Redesigning a minibinder against a Bacillus wiedmannii DUF3942 protein

The target is a DUF3942 family protein from Bacillus wiedmannii.

Target sequence: MGKLEQTISKLSAYVGDNKEERLLEEKLDQFTVTFAKIHRQFPKTTKKKCSVTNLGIQKFLQIENRMLRLVIDKQRNVIDVEKREGDDVTKLDEIKIQDNELYCVERGERFTEDILNDYICEVFAEILV

Starting binder: NPIYEIIANTKDGEYVIVRVKLVITKDKDGEIVYTLYVFLKGEWIIKKGKDLAKVVQKVVAEL

Backbone model:
């Protein structure tokens, strides 16, 4: 490692890292990958409006007027999980860091991929049979 | 995380991935206003509002 690389490493360590914010952003980015995979499985010839939107700290999965919204609230250091249908807005959960792990506050359990599936099923329940 | 985009089915039945620019401003009452800019097929789609989710829906409806 050269002198410049060592100096950069020391400056970076002093500047510091907000570990909790980074973990939330990393998890939210993983959700975006999952949303994109889901959208890719939809028929391309559908007339129904389907979309996945990534705006950094806010992510959206939409089918027609139904939307799952995930948003980092940096002041509370959580991911808010929101169901939207037209003008109706329902908060489903918030995901926070607890003991360096993701915890789903309303569900009372550690986050798993099964819980992401549960959120999707809650938002789109009326079109799932 | 820094990639701002929409993956959608267009009104022409096409599968698209479009880049999005998000601008956040305040109106004269101090309320936050979101503006989304999307460039598709040589034209700009520009939608604004105080509820980002509704602004996203407006953009998607025009794709």
């Amino acid at each position: 490692m050269g002198k410049l690389e060592q100096t950069i490493s020391k400056l970076s360590a002093y500047v510091g890292d907000n570990k909790e914010e980074r973990l939330l952003e990393e998890k939210l980015d993983q959700f975006t990958v999952t949303f994109a995979k889901i959208h890719r499985q939809f028929p391309k010839t559908t007339k129904k409006k389907c979309s996945v939107t990534n705006l950094g700290i806010q992510k959206f999965l939409q089918i027609e007027n139904r939307m799952l919204r995930l948003v980092i609230d940096k002041q509370r250091n959580v991911i808010d999980v929101e169901k939207r249908e037209g003008d109706d807005v329902t908060k489903l959960d918030e995901i926070k860091i607890q003991d360096n792990e993701l915890y789903c506050v309303e569900r009372g359990e550690r986050f798993t991929e099964d819980i992401l599936n549960d959120y999707i099923c809650e938002v789109f329940a009326e079109i799932l049979v | 995380n820094p990639i701002y985009e929409i993956i959608a089915n267009t009104k022409d039945g096409e599968y698209v991935i479009v880049r999005v620019k998000l601008v956040i401003t305040k109106d004269k009452d101090g309320e936050i206003v979101y503006t989304l800019y999307v460039f598709l097929k040589g034209e700009w789609i520009i939608k604004k509002g105080k509820d980002l989710a509704k602004v996203v829906q407006k953009v998607v409806a025009e794709l």

Every structure and binding outcome here is a computer prediction, and none has been measured in the laboratory.

1. We begin with two replacements in the binder's helix, glutamate in place of Lys54 and alanine in place of Val60. Predicted affinity decreases sharply from our baseline, the starting design. Lys54 forms a salt bridge with target Asp87, which a negative glutamate cannot do. Val60 packs against target Ser51 and makes a backbone hydrogen bond to Lys49, whereas alanine only grazes them. Either loss could matter.

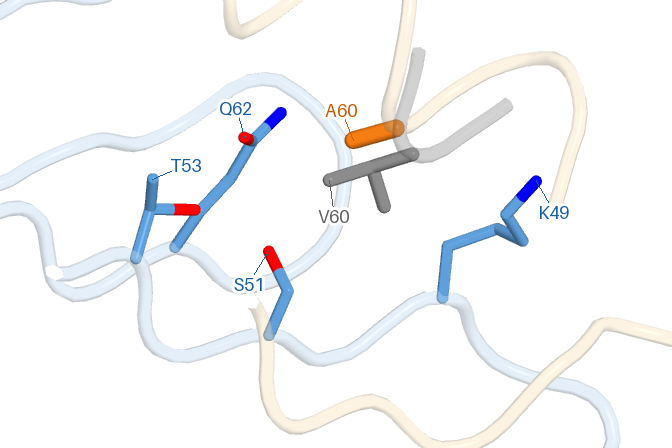
Alanine in place of Val60 near target Lys49, Ser51 and Gln62, with the old side chain gray, the new one orange and target residues blue. Dashes in these pictures mark polar contacts in a single prediction; the discussion ignores those that don't recur across predictions.

2. Now put proline in place of both Ala53 and Val60, and predicted affinity decreases steeply. Ala53 normally rests on target Phe60 and Arg84, but this mutant has no reliable bound structure. Proline lacks the amide hydrogen a helix needs, so the binder's helix probably suffers.

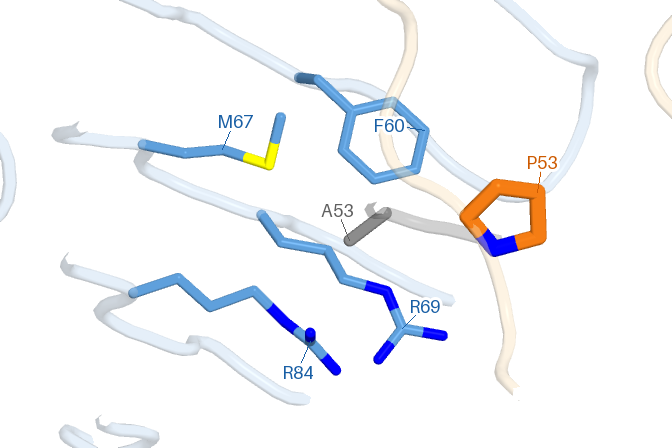
Proline in place of Ala53, overlaid on the baseline pose, near target Phe60, Met67 and Arg84.

3. With valine in place of Ala53 and asparagine in place of Lys54, predicted affinity decreases. Valine keeps alanine's partners and also reaches target Met67 and Arg69. But two salt bridges go: binder position 54 to target Asp87, and binder Asp51 to target Arg84. The extra packing apparently does not pay for them.

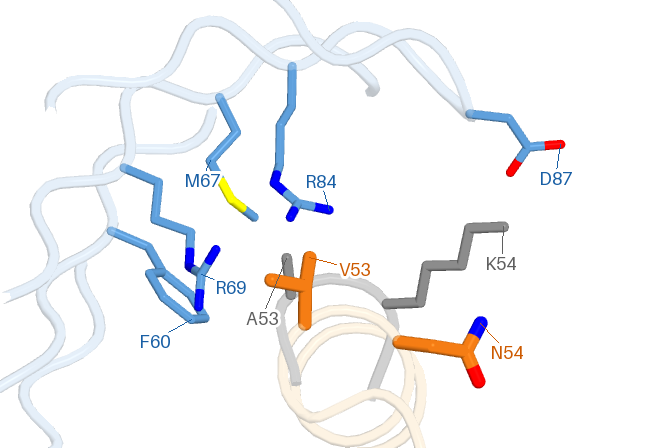
Valine in place of Ala53 and asparagine in place of Lys54, near target Phe60, Arg84 and Asp87.

4. On the binder's first strand, we take glutamine in place of Glu5 and lysine in place of Ile6. The result is a large decrease in predicted affinity. In the baseline, Glu5 pairs backbone to backbone with target Asn54, and Ile6 lies against target Thr53. The mutant cannot be placed with confidence, possibly because a charge now occupies a hydrophobic packing position.

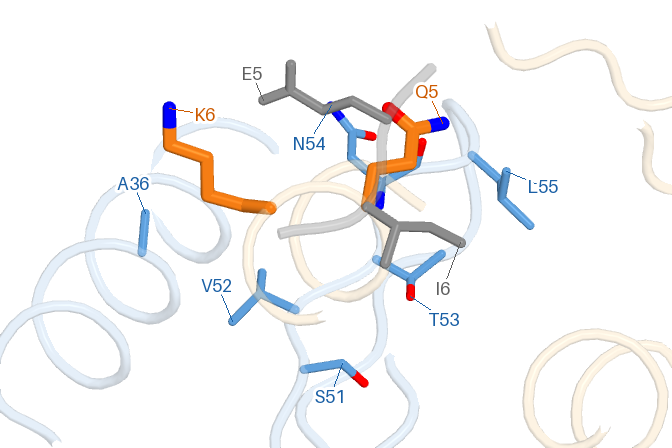
Glutamine in place of Glu5 and lysine in place of Ile6, overlaid on the baseline pose, near target Val52, Thr53 and Asn54.

5. This mutant has aspartate in place of Gly13, tyrosine in place of Leu36 and phenylalanine in place of Val60. Predicted affinity decreases greatly. Gly13, on the second strand, only brushes target Lys44, while Leu36, on the third, packs against target Leu55. Rings at positions 36 and 60 may crowd the interface, though without a dependable complex that is a guess.

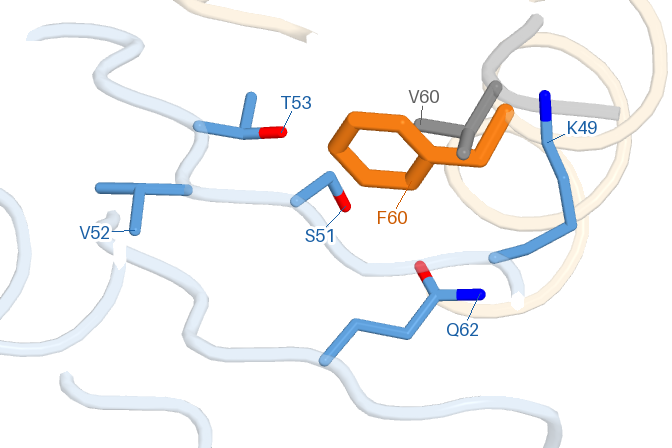
Phenylalanine in place of Val60, overlaid on the baseline pose, near target Lys49, Ser51 and Gln62.

6. What about tryptophan in place of Tyr4, with arginine in place of both Lys54 and Leu63? Predicted affinity decreases by a wide margin. Tyr4, in the opening loop, covers target Leu55 and Gly56, and the terminal Leu63 hardly meets the target. The first two replacements preserve aromatic character and charge, yet no trustworthy pose emerges, and the contacts do not tell us why.

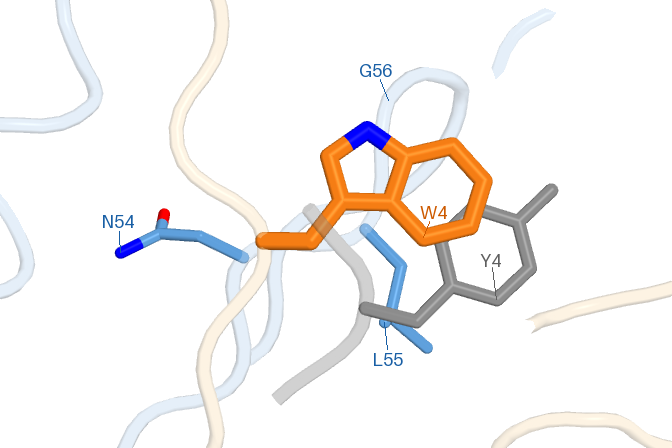
Tryptophan in place of Tyr4, near target Asn54, Leu55 and Gly56.

7. Leucine in place of Tyr4, together with glutamate in place of Thr10, decreases predicted affinity. Leucine still meets target Leu55 but no longer covers Gly56, where a flat ring may fit better. On the first strand, Thr10 gives up only a faint contact with target Lys49. Binder Asn9 gains a hydrogen bond to the backbone of target Cys50, evidently too little to compensate.

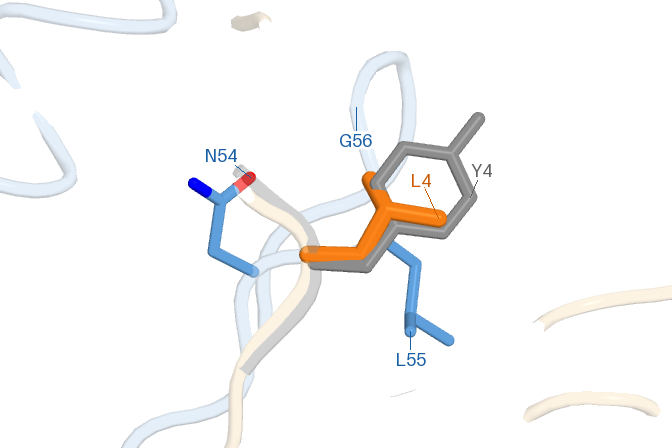
Leucine in place of Tyr4, near target Leu55 and Gly56.

8. For valine in place of Tyr4 and glutamine in place of Tyr15, the decrease in predicted affinity is large. Valine, like leucine, holds target Leu55 and loses Gly56. On the second strand, glutamine keeps Tyr15's contact with target His39 and adds Lys44. Shrinking Tyr4 is the common thread with the previous mutant, although neither isolates it.

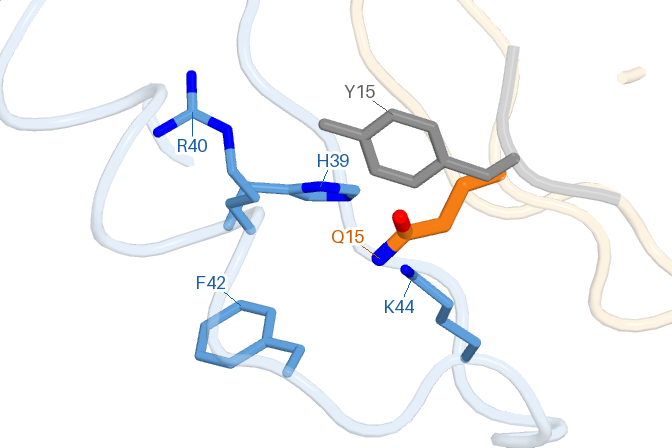
Glutamine in place of Tyr15, near target His39 and Lys44.

9. Next comes arginine in place of both Glu5 and Tyr15. Predicted affinity increases, and this mutant becomes the baseline. Arg5 retains the backbone pairing with target Asn54, while Arg15 lies along target His39 and extends to Arg40. Its long side chain may offer useful packing despite the like charge, but no new salt bridge explains the gain.

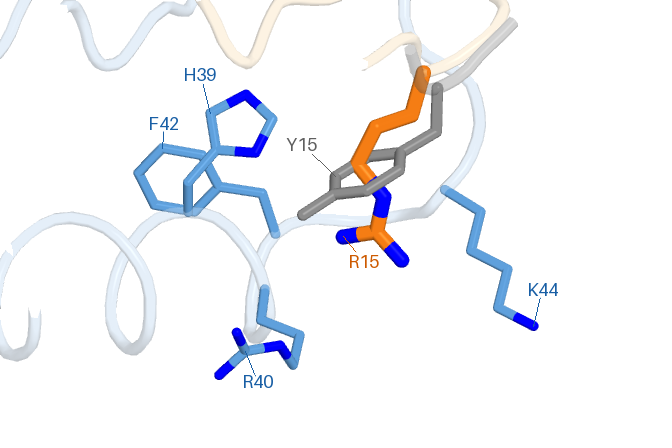
Arginine in place of Tyr15, near target His39 and Arg40.

10. With valine in place of Ala8 and tyrosine back in place of Arg15, predicted affinity is essentially unchanged, so the baseline stays. On the first strand, valine sits on target Ser51 as alanine does. Tyrosine trades target Arg40 for Lys44 and hydrogen bonds to the backbone of Phe42 and Pro43, while binder Ile3 loses its backbone bond to target Asn54. Position 15 seems to accept either residue, hinting that Arg5 contributed to the previous gain.

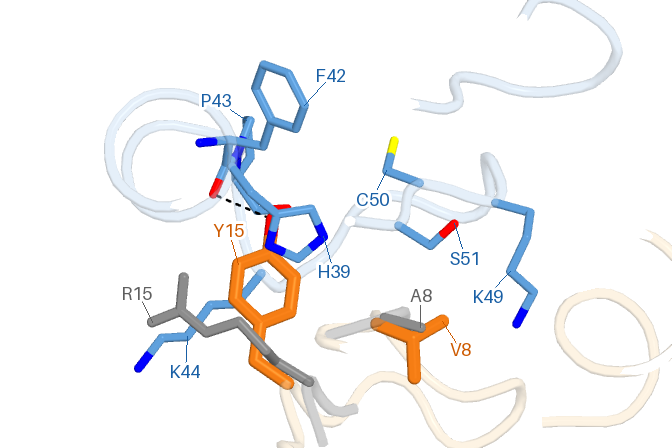
Tyrosine in place of Arg15 and valine in place of Ala8, near target His39, Phe42, Pro43 and Ser51.

11. Take lysine in place of Arg5 and arginine in place of Ala53, and predicted affinity decreases sharply. The binder's position on the target becomes uncertain. Lysine keeps the charge and could pair through its backbone, so suspicion falls on position 53, where a long positive side chain would confront target Arg84 and Arg69.

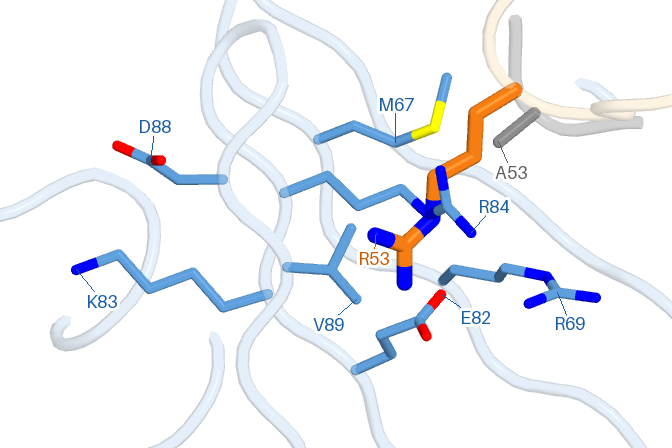
Arginine in place of Ala53, overlaid on the baseline pose, near target Met67, Arg69 and Arg84.

12. A steep decrease in predicted affinity is the result of proline in place of Ile6 and isoleucine in place of Lys11. Lys11 sits in a loop with no lasting target contact, whereas Ile6 packs on target Thr53 between two residues that pair with the target's strand. Proline would plausibly distort that stretch, and no convincing complex appears.

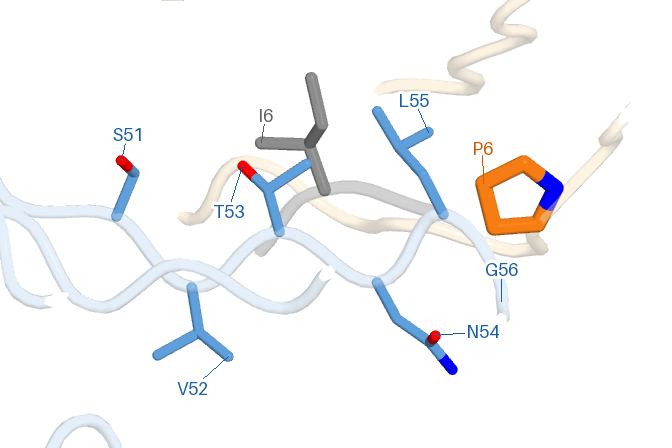
Proline in place of Ile6, overlaid on the baseline pose, near target Val52, Thr53 and Asn54.

13. Here we have glycine in place of Val20 and threonine in place of Leu52. Predicted affinity decreases. Val20, on the second strand, and Leu52, on the helix, both pack against target Leu55. Both contacts vanish, as does that of binder Leu36. Threonine makes hydrogen bonds to target Gln58 and Arg69, but these seem not to offset a dismantled hydrophobic cluster, and glycine may also loosen the binder's sheet.

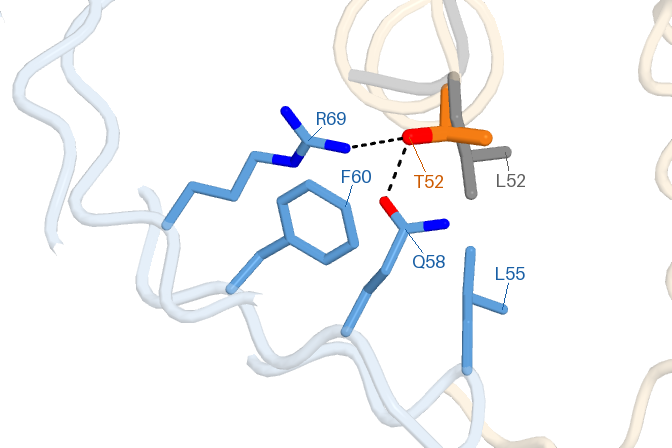
Threonine in place of Leu52, near target Leu55, Gln58 and Arg69.

14. Combining proline in place of Ile7, alanine in place of Glu14 and glutamine in place of Leu36 decreases predicted affinity greatly. No credible pose remains. Ile7 packs on target Ala36 and His39 and pairs with the backbone of Val52, to which proline cannot donate a hydrogen bond. Glutamine also makes a partner of target Leu55 polar. Glu14, on the second strand, only skims target Lys44.

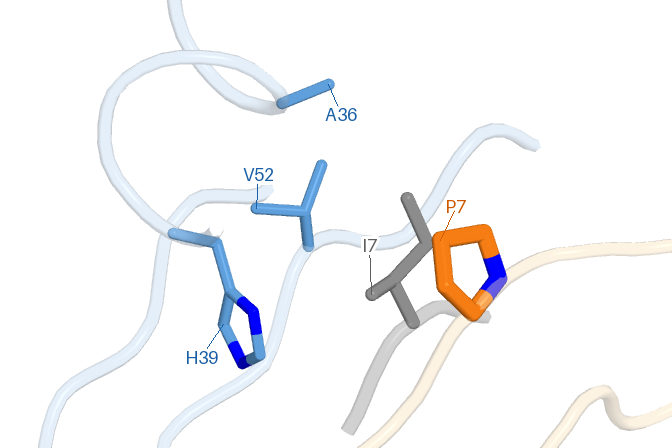
Proline in place of Ile7, overlaid on the baseline pose, near target Ala36, His39 and Val52.

15. We try asparagine in place of Arg5, glutamate in place of Leu52 and tyrosine in place of Val60. Predicted affinity decreases substantially. Asn5 keeps the backbone pairing, and tyrosine spreads beyond target Ser51, making hydrogen bonds to Lys49, Cys50 and Glu64. However, glutamate brings a charge against target Leu55, and both it and binder Ala53 leave target Phe60. Added contacts at one end of the helix may not repay poorer seating at the other.

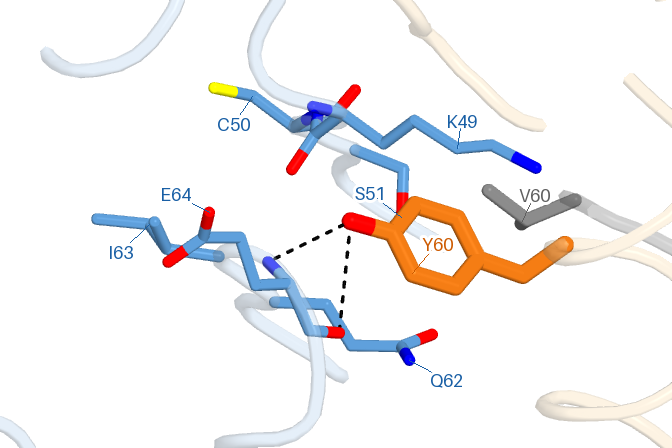
Tyrosine in place of Val60, near target Lys49, Cys50, Ser51 and Glu64.

16. With phenylalanine in place of Arg5, glutamate in place of Asp12 and methionine in place of Gln57, predicted affinity increases. All three enter the baseline. Phe5 preserves the backbone pairing and lays its ring on target Thr32 and Asn54. On the helix, Met57 keeps target Met67, a fitting nonpolar partner, and adds Asn65. Loop position 12 has no stable contact before or after, so the new packing is the likelier cause, though we cannot divide the credit.

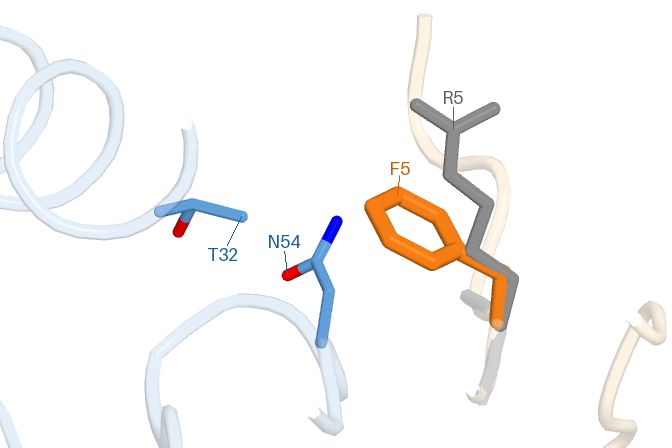
Phenylalanine in place of Arg5, near target Thr32 and Asn54.

17. Now consider tryptophan in place of Ile7, serine in place of Gly13 and arginine in place of Leu36. There is a large decrease in predicted affinity, with no dependable bound structure. Ile7 fits among target Ala36, His39 and Val52, where tryptophan may be too bulky, and arginine puts a charge beside target Leu55. Gly13 has only glancing contacts with target Lys44 and Thr45.

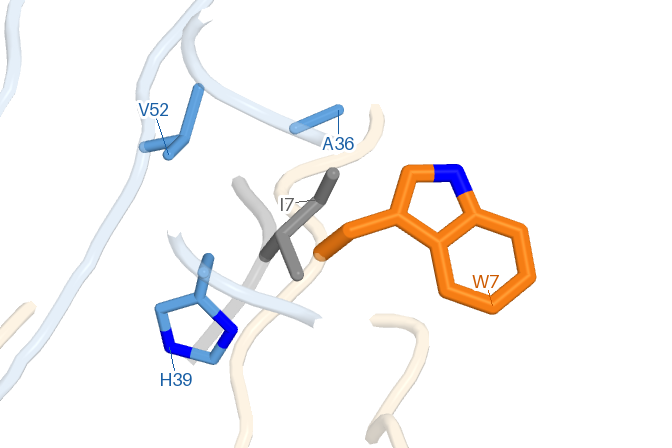
Tryptophan in place of Ile7, overlaid on the baseline pose, near target Ala36, His39 and Val52.

18. This time it is tyrosine in place of Arg15, glutamate in place of Ala53 and leucine in place of Val56. Predicted affinity decreases sharply. Tyrosine keeps the packing but loses a hydrogen bond to target His39. Glutamate forms salt bridges with target Arg69 and Arg84, yet approaches the negative Glu82. Leucine retains valine's partners, target Thr53, Phe60 and Met67, while binder Leu36 loses target Leu55. Since tyrosine was tolerated earlier, the two larger helix residues may be shifting the fit.

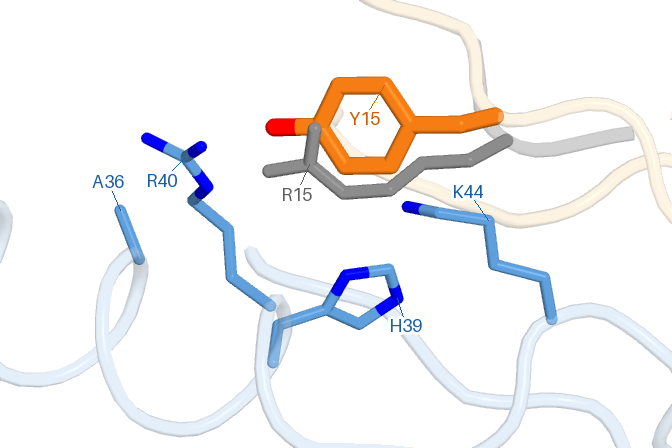
Tyrosine in place of Arg15, near target His39 and Arg40.

19. Proline in place of Ile3 and alanine in place of Leu52 give an increase in predicted affinity, and both are kept. In the opening loop, proline preserves the backbone hydrogen bond to target Asn54. Alanine gives up leucine's packing on target Leu55 and Phe60, and only grazes Gln58 and Phe60. The contacts do not explain the gain; perhaps proline stiffens the loop, or alanine lets the helix settle. Leucine at 52 is evidently dispensable here.

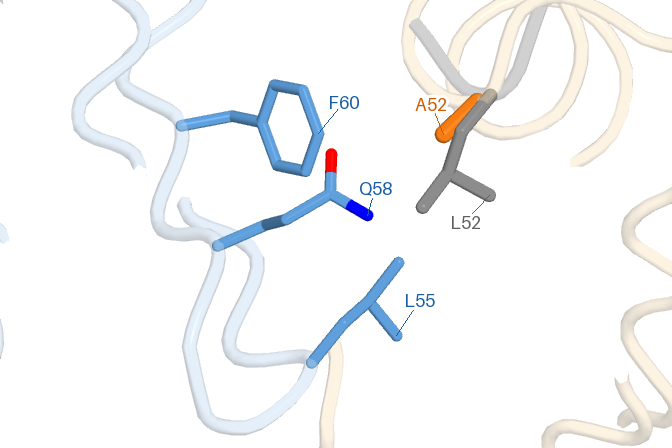
Alanine in place of Leu52, near target Leu55, Gln58 and Phe60.

That last mutant is the best design overall. It carries Pro3, Phe5, Glu12, Arg15, Ala52 and Met57, its interface is confidently modelled, and its predicted affinity is far above that of the starting binder.

Final binder: NPPYFIIANTKEGERVIVRVKLVITKDKDGEIVYTLYVFLKGEWIIKKGKDAAKVVMKVVAEL

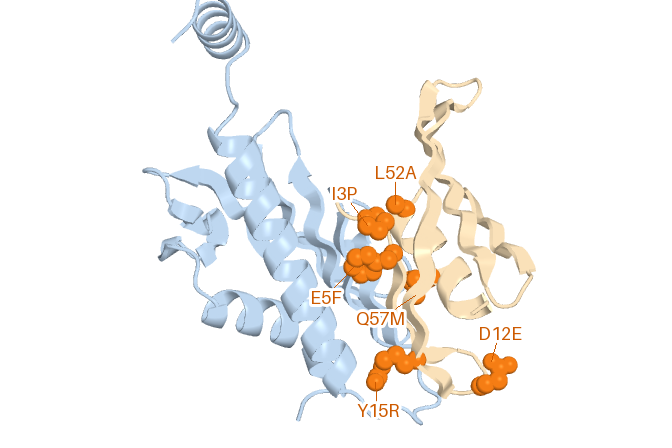
The final complex, with the target pale blue, the binder pale orange and side chains that differ from the start as orange spheres.

So what does this target want? Replacements always came in groups, so the preferences at single positions are inferences. The predictions favor an intact first strand, with binder positions 5 and 7 paired to the backbone of target Asn54 and Val52. They favor a ring at 5 against target Thr32, and isoleucine at 6 and 7. Around target Leu55, they favor binder Tyr4, Val20 and Leu36, with the tyrosine also covering target Gly56. Binder position 15 can meet target His39 with arginine or tyrosine.

On the binder's helix, the predictions favor alanine at 52 and 53, valine at 56 and 60, and methionine at 57, facing the target surface that runs from Phe60 and Met67 to Ser51. Binder Asp51 and Lys54 supply salt bridges to target Arg84 and Asp87.

They disfavor proline within the paired strand or the helix, although the opening loop accepts it. They also disfavor polar or charged residues at binder positions 6 and 36, smaller side chains at 4 and 20, and extra bulk at 7, 53 and 60. Additional hydrogen bonds or salt bridges do not raise predicted affinity in the mutants where they come at the expense of that nonpolar packing.